# Minibinder design against a Gemmatimonas Roadblock/LAMTOR2 domain-containing protein

Target sequence: MATIRDLVNTLRRRDGVDAAVVLGRDGLLIDGTASDALDAEGLAAHVPPMALAAVEMGFAAQRGDFGLMVLEYSRGSVIVTSLSSDAFLLVLLQPEANLATLLYELRRHRAQLSALV

Starting binder: SSFFLFELFVKKMGMNPDLTPEERKEFREDIIEFFRERLEDLKNIDFSPELKQYIKSQAIEDINYVLDELPDLSEEERKELKNILEEVKKIQ

Computed backbone of the complex, before any changes:
């Protein structure tokens, strides 16, 4: 059966993915890896405040449940998506990574991803 | 290559000998729905040319993988997958 480790490994094999991290509601790492210069636990800890703000925006804008957000930076992008009420996925991308194909797949596989947690 | 999560959930799980016949049937139904959803996206969403080509090419590759490698497809399931495949190929 597919595992959270399998998800992390599959994401990390994609060209340009510097980090793939699954974390719980409290921001603690469930499983994940990052390139040597990055702190996977530190990255995970940033997610709950951002996710809370995104959820509040969705409520204020009458857009419904939070699905994912993309943060574009000068040296790449960060994707944060919910996997369940209890877990998030964080993906860190280099500028050359194919963001559009990854976003499409994450959106279309939400149910299967949710089943992992 | 494949849709990233098709590889994760389908190629690895489809080879699991421990699934019951009922679990295998549900798995096959989920696979068919996966491809049906991709076809509906191609029909209904105005993707960029690059993303459209990605979805088409990966769907074609992965449907052919299923037709070639999943041993317990029914005739009805094969027909459905072949119909989806032909519709995907027609998407411009």
């Amino acid at each position: 059966m597919a595992t959270i480790r399998d998800l992390v490994n599959t994401l990390r094999r994609r060209d340009g993915v510097d980090a793939a991290v699954v974390l719980g509601r409290d921001g603690l790492l469930i499983d994940g890896t990052a390139s040597d210069a990055l702190d996977a636990e530190g990255l995970a800890a940033h997610v709950p405040p951002m996710a809370l703000a995104a959820v509040e925006m969705g409520f204020a804008a009458q857009r419904g449940d939070f699905g994912l957000m993309v943060l574009e930076y000068s040296r790449g992008s960060v994707i944060v998506t919910s996997l369940s009420s209890d877990a998030f996925l964080l993906v860190l991308l280099q500028p050359e990574a194919n963001l559009a194909t990854l976003l499409y797949e994450l959106r279309r596989h939400r149910a299967q991803l949710s089943a992992l947690v | 290559s494949s849709f990233f999560l098709f590889e994760l959930f389908v190629k690895k799980m489809g080879m699991n000998p421990d699934l019951t016949p009922e679990e295998r049937k549900e798995f096959r139904e989920d696979i068919i729905e996966f491809f049906r959803e991709r076809l509906e996206d191609l029909k209904n969403i105005d993707f960029s040319p690059e993303l459209k080509q990605y979805i088409k090419s990966q769907a074609i590759e992965d449907i052919n993988y299923v037709l070639d490698e999943l041993p317990d497809l029914s005739e009805e399931e094969r027909k459905e997958l072949k119909n989806i495949l032909e519709e995907v190929k027609k998407i411009q």

All structures and outcomes here are model predictions, not experimental measurements.

## The target's Tyr104 face and the binder's first helix

The first step puts tryptophan in place of the binder's Arg38, in helix 2. The arginine hydrogen-bonds to target Tyr104 and packs against both it and target Arg108, despite sharing the latter's charge. The variant ranks lower than the starting design, which remains the baseline. The model cannot place it confidently, perhaps because the rigid indole is too bulky here.

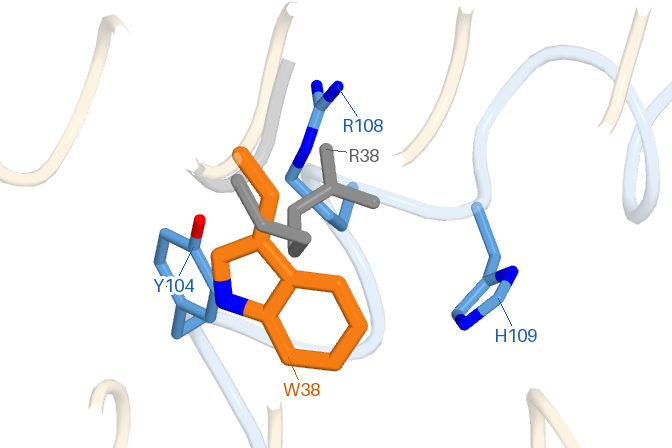
Tryptophan (orange) in place of the binder's Arg38 (gray), with target Tyr104, Arg108 and His109 (blue). Here and below, any dashes link polar atoms that lie close in one sampled model; the text follows the consensus of the predictions, so the two can differ.

Next comes methionine in place of Glu7, a helix 1 residue that only grazes target Arg13. The modelled interface deteriorates sharply, with no dependable binding mode. So faint a contact does not explain this, although a polar side chain may suit the arginine's surroundings better.

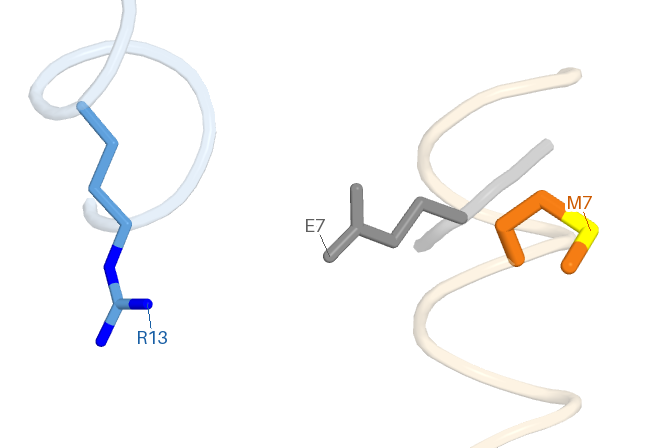
Methionine in place of Glu7, with target Arg13.

Also in helix 1, glutamate goes in place of Leu5, which rests against target His109 and Leu113. This edit is expected to hurt, and the binder's position becomes uncertain. Burying a carboxylate against a largely nonpolar patch is probably costly.

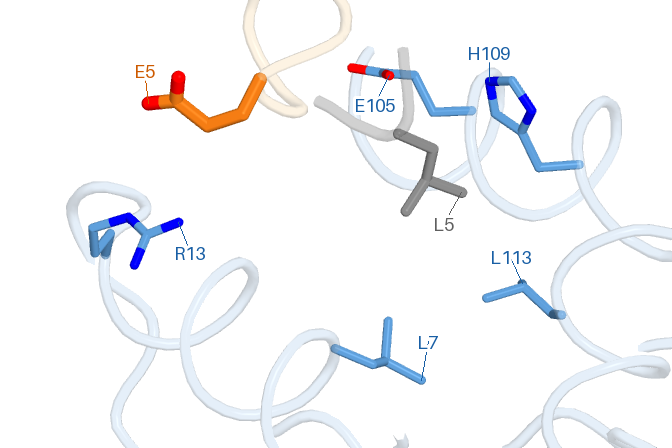
Glutamate in place of Leu5, overlaid on the baseline pose, with target His109 and Leu113.

The following step tries asparagine in place of Asp41. This helix 2 aspartate packs against target Tyr104 and Arg108, hydrogen-bonding to the first and forming a salt bridge with the second. The variant ranks far lower and has no reliable pose. Asparagine keeps nearly the same shape, so the missing negative charge is the likely cause.

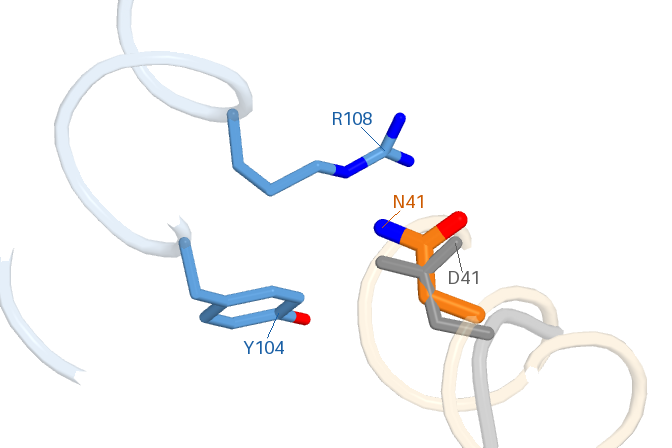
Asparagine in place of Asp41, overlaid on the baseline pose, with target Tyr104 and Arg108.

Two edits then come together: tyrosine in place of Phe47 and phenylalanine in place of Tyr54. Phe47, in a loop, leans on target Tyr104. Tyr54, in helix 3, lies against target Thr101 and Glu105 and hydrogen-bonds to the glutamate. The pair is expected to hurt badly, and the model settles on no clear arrangement. One edit adds a hydroxyl and the other removes one, and their effects cannot be separated.

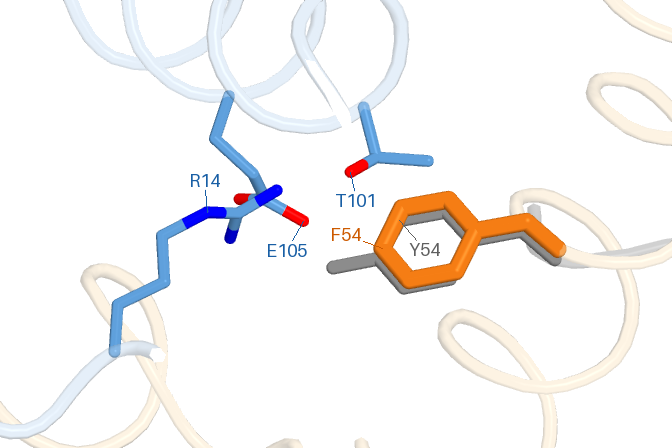
Phenylalanine in place of Tyr54, with target Arg14, Thr101 and Glu105.

## Helix 1 and the rest of the bundle

The next edit is isoleucine in place of Leu8, which touches target Ala2, Asp6 and Leu7. The modelled interface improves, and this variant becomes the baseline. Ile8 keeps target Asp6 and Leu7 but trades Ala2 for Thr10, while the binder's Phe4 gains contact with target Leu7. Both side chains are equally large and nonpolar, so branching nearer the backbone probably fits this target helix better.

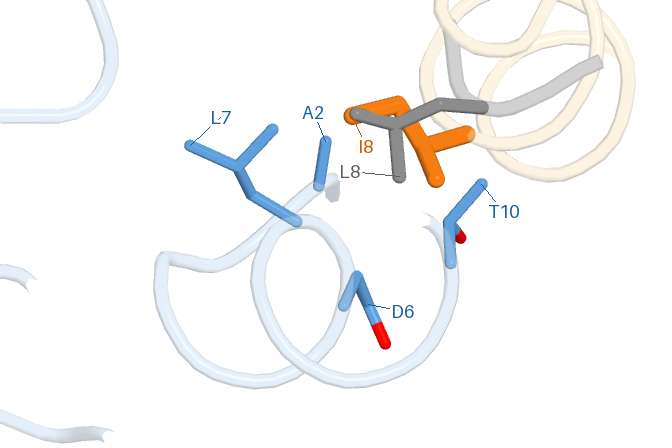
Isoleucine in place of Leu8, with target Ala2, Asp6, Leu7 and Thr10.

Serine in place of Phe3 is then combined with tyrosine in place of Phe27. Phe3 sits in the loop before helix 1 and packs against target Glu105, while Phe27, in helix 2, has no consistent target contact. The design falls far below the baseline and cannot be docked with confidence. Losing the ring against Glu105 is a plausible cause, though untested alone.

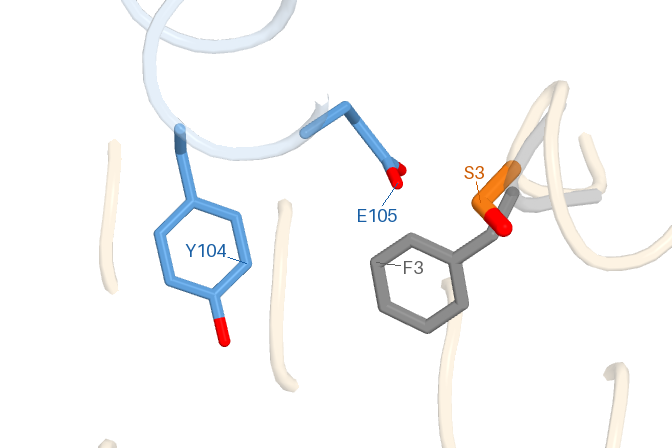
Serine in place of Phe3, with target Tyr104 and Glu105.

Another step pairs glutamine in place of Asp41 with threonine in place of Ile55, in helix 3. Both original residues contact target Tyr104, and Asp41 also supplies its hydrogen bond and the salt bridge to target Arg108. The modelled interface deteriorates greatly, leaving the pose unresolved. This fits a need for negative charge at position 41, but the smaller, more polar threonine may contribute.

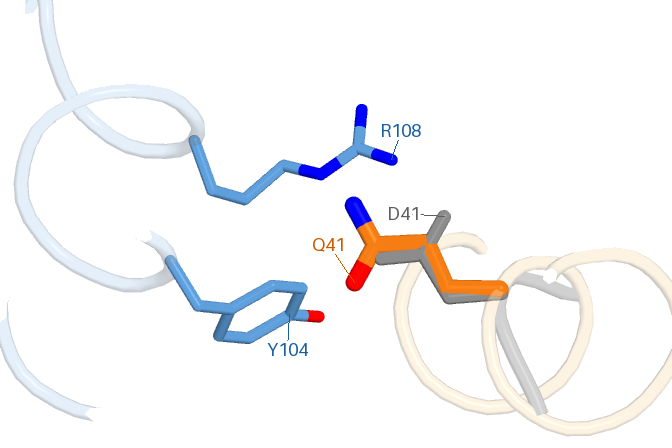
Glutamine in place of Asp41, overlaid on the baseline pose, with target Tyr104 and Arg108.

A broader step puts arginine in place of each of Phe4, Leu5 and Tyr54, and tyrosine in place of Lys12. Phe4 contacts target Leu7, Glu105 and Leu106, with a backbone hydrogen bond to Glu105. Leu5 covers target His109 and Leu113, Lys12 forms a salt bridge with target Asp6, and Tyr54 meets target Thr101 and Glu105. The result ranks much lower, without a trustworthy pose. Placing charges on nonpolar surface while removing a salt bridge is probably unfavorable, though no single edit can be blamed.

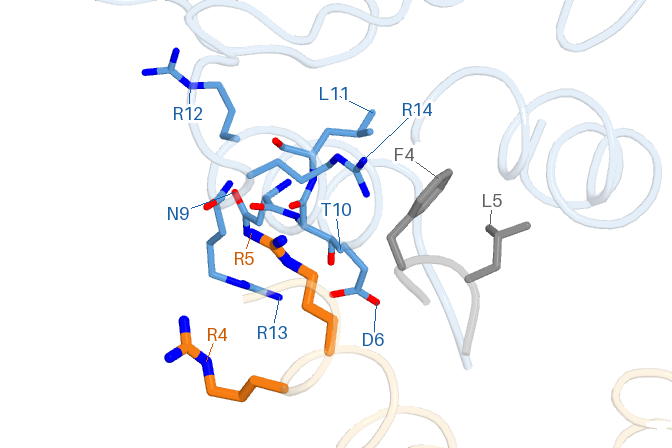
Arginines in place of Leu5 and Phe4, overlaid on the baseline pose, with target Thr10, Leu11, Arg13 and Arg14.

The next combination is isoleucine in place of Phe4, tyrosine in place of Phe27, methionine in place of Asp30 and asparagine in place of Tyr54. Phe4 and Tyr54 have the contacts just described, while the two helix 2 residues make no lasting ones. This design ranks higher, and all four edits pass into the baseline.

Ile4 packs against target Thr10, Leu11, Arg14 and Glu105, retaining the backbone hydrogen bond. Asn54 hydrogen-bonds to target Thr101, Tyr27 just brushes target Met1, and Met30 makes no steady contact. Elsewhere, Ile8 shifts from target Thr10 back to Ala2, Leu51 regains target Ala100, and the binder's Lys11 approaches the like-charged target Arg13. Smaller side chains at 4 and 54 may let the helices seat better, but the credit belongs to the set.

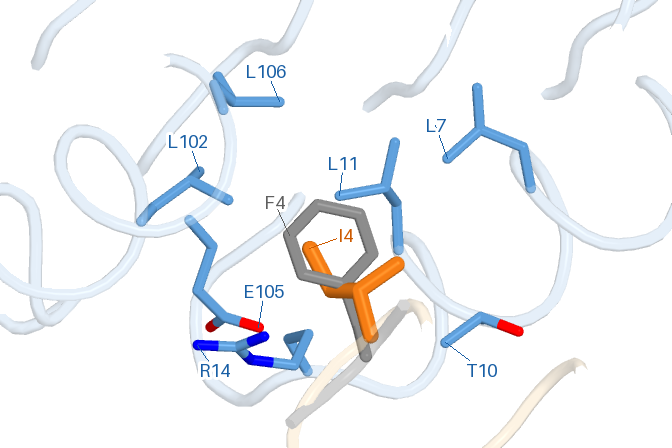
Isoleucine in place of Phe4, with target Leu7, Thr10, Leu11, Arg14 and Glu105.

## Helices 2 and 3 against target Thr101 to Arg108

Phenylalanine goes in place of Ile55, which packs against target Tyr104. The edit is expected to hurt considerably. The ring reaches target Thr101 as well as Tyr104, but the binder's Asp41 stops packing against that tyrosine. The extra bulk may disturb the fit around Tyr104, outweighing the added contact.

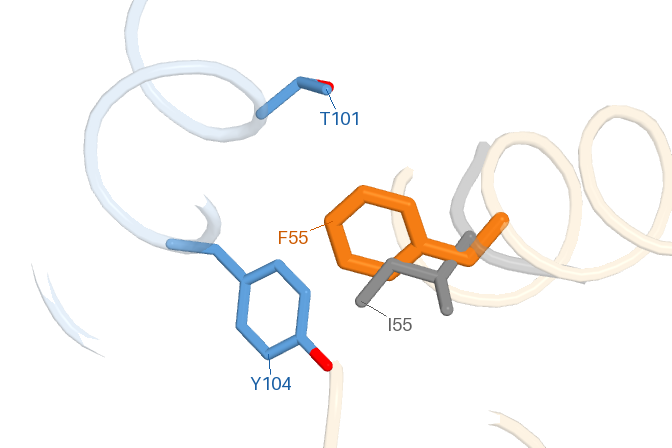
Phenylalanine in place of Ile55, with target Thr101 and Tyr104.

The next step tries methionine in place of Arg38, which still packs against and hydrogen-bonds to target Tyr104, close to target Arg108. The ranking is essentially unchanged, and the baseline keeps arginine. Met38 hardly reaches Tyr104, Lys12 loses its packing on target Asp6, and Asn54 loses its hydrogen bond to target Thr101. Relief of charge repulsion may offset these losses, with flexible methionine easier to accommodate than tryptophan.

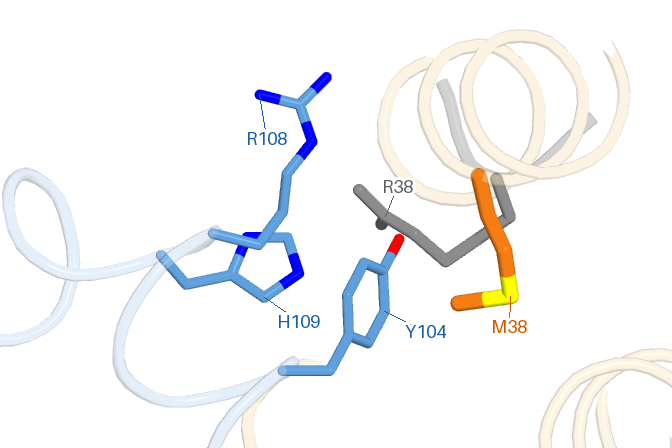
Methionine in place of Arg38, with target Tyr104, Arg108 and His109.

Methionine in place of Arg38 returns alongside serine in place of Phe3, alanine in place of Lys12 and aspartate in place of Asn54. In the baseline, Arg38 engages target Tyr104, Phe3 rests on target Glu105, and Asn54 bonds to target Thr101. Lys12 touches target Met1, Ala2 and Asp6, forming a salt bridge with the last. The modelled interface deteriorates.

Ser3 and Met38 scarcely touch their partners, and Ala12 keeps Met1 and Ala2 but loses Asp6. Asp54 hydrogen-bonds to target Asn98 instead, and the binder's Gln58 gains a bond to target Glu105. Since Met38 alone is neutral, the cost probably involves the other edits, perhaps through the missing ring or salt bridge.

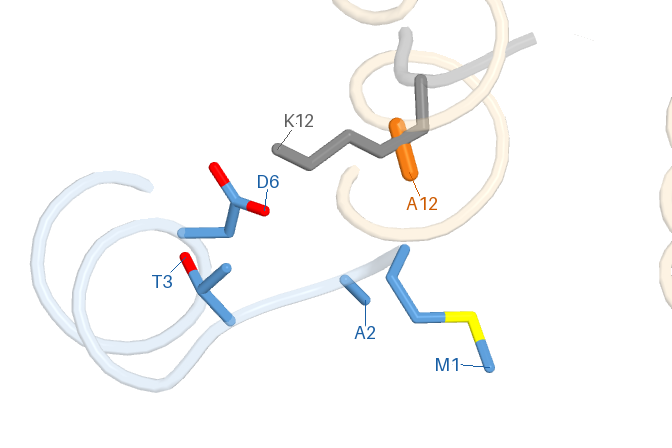
Alanine in place of Lys12, with target Met1, Ala2, Thr3 and Asp6.

Methionine then goes in place of both Ile31 and Gln58. Ile31, in helix 2, has no stable target contact, and Gln58, in helix 3, only skims target Arg14, Thr101 and Glu105. The pair is expected to help and is carried forward. Met58 packs against Thr101, while Met31 still lacks a steady contact. The binder's Ser2 gains a backbone hydrogen bond to target Arg14, and its Glu37 stops packing against target Arg108. Nonpolar contact with the threonine may explain the gain, but Met31 could also act through the binder's fold.

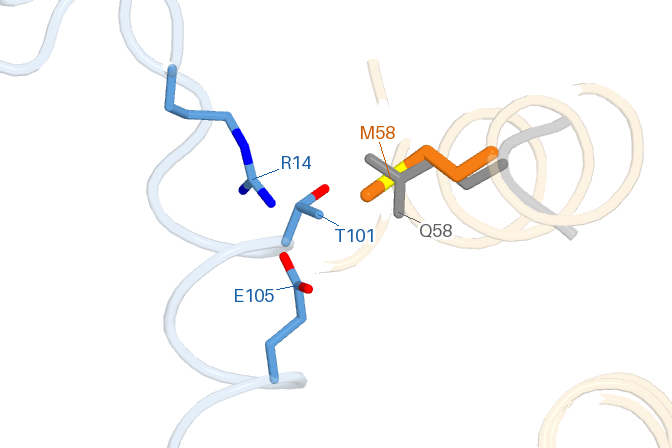
Methionine in place of Gln58, with target Arg14, Thr101 and Glu105.

## The binder's aromatic residues and the target's Arg13 edge

This step puts tryptophan in place of both Phe9 and Phe34, isoleucine in place of Phe47 and proline in place of Leu51. Phe9, in helix 1, now has no persistent target contact. Phe34, in helix 2, meets target His109, Phe47 meets target Tyr104, and Leu51 lies on target Ala100 and Thr101. The variant ranks far lower, and its placement is uncertain. Proline could disrupt helix 3 and the larger rings could crowd their neighbors, but neither effect is isolated.

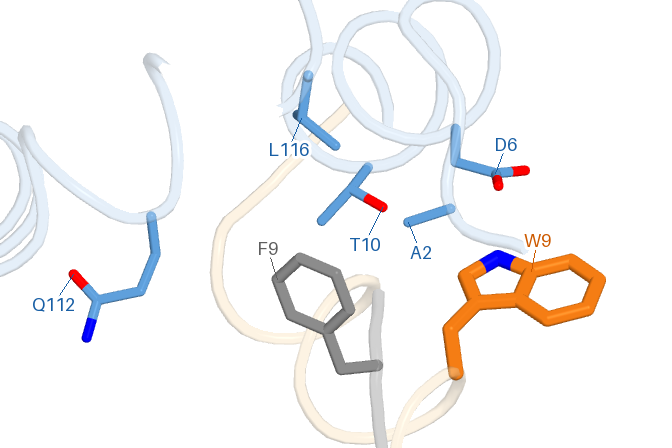
Tryptophan in place of Phe9, overlaid on the baseline pose, with target Ala2, Asp6, Gln112 and Leu116.

Glutamine is tried in place of Glu7, which in this baseline packs against target Thr10 and forms a salt bridge with target Arg13. The ranking holds about level, so glutamate stays. Gln7 keeps Thr10 and hydrogen-bonds to Arg13, while Lys12 gains a bond to target Thr3 and Ile8 loses target Ala2. Together with the methionine result on the starting design, this suggests that polarity matters more than charge here.

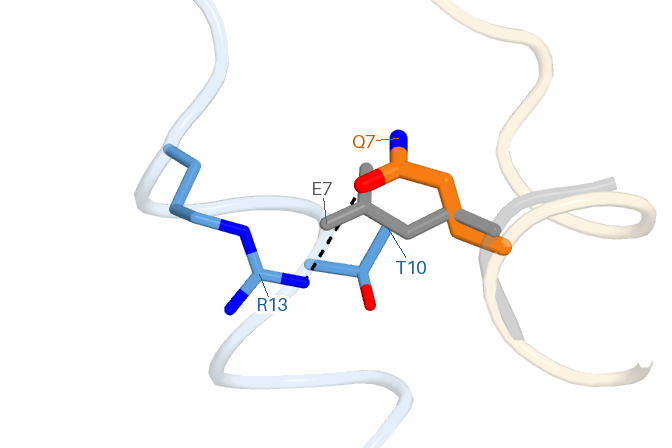
Glutamine in place of Glu7, with target Thr10 and Arg13.

## The whole interface

The best design carries Ile4, Ile8, Tyr27, Met30, Met31, Asn54 and Met58. It ranks far higher than the start, and its predicted interface is confident.

Final binder: SSFILFEIFVKKMGMNPDLTPEERKEYREMMIEFFRERLEDLKNIDFSPELKQNIKSMAIEDINYVLDELPDLSEEERKELKNILEEVKKIQ

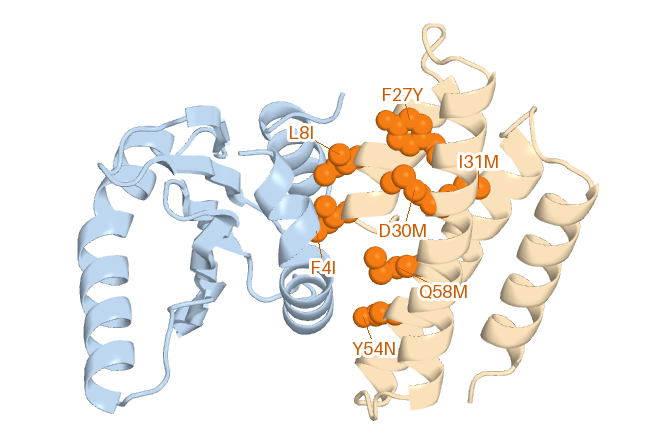
The final complex, with the target pale blue, the binder pale orange and side chains that differ from the start as orange spheres.

Along the target's first helix and Glu105, the predictions favor branched nonpolar side chains at binder positions 4 and 8, with direct evidence for isoleucine at 8. Backbone hydrogen bonds from positions 2 and 4 reach target Arg14 and Glu105. Position 7 appears to need a polar partner for target Arg13. Leu5 and Phe34 cover target His109, and Phe3 rests against Glu105.

Around target Tyr104 and Arg108, the predictions favor aspartate at 41, isoleucine at 55 and a flexible side chain at 38, with Phe47 completing the packing. Leu51, Asn54 and Met58 surround target Thr101, though none is tested alone.

The predictions argue against neutralizing Asp41, charging position 5, putting methionine at 7, or placing large rings at 38 or 55. Serine at 3 and proline at 51 also look unfavorable, but are tried only in combinations.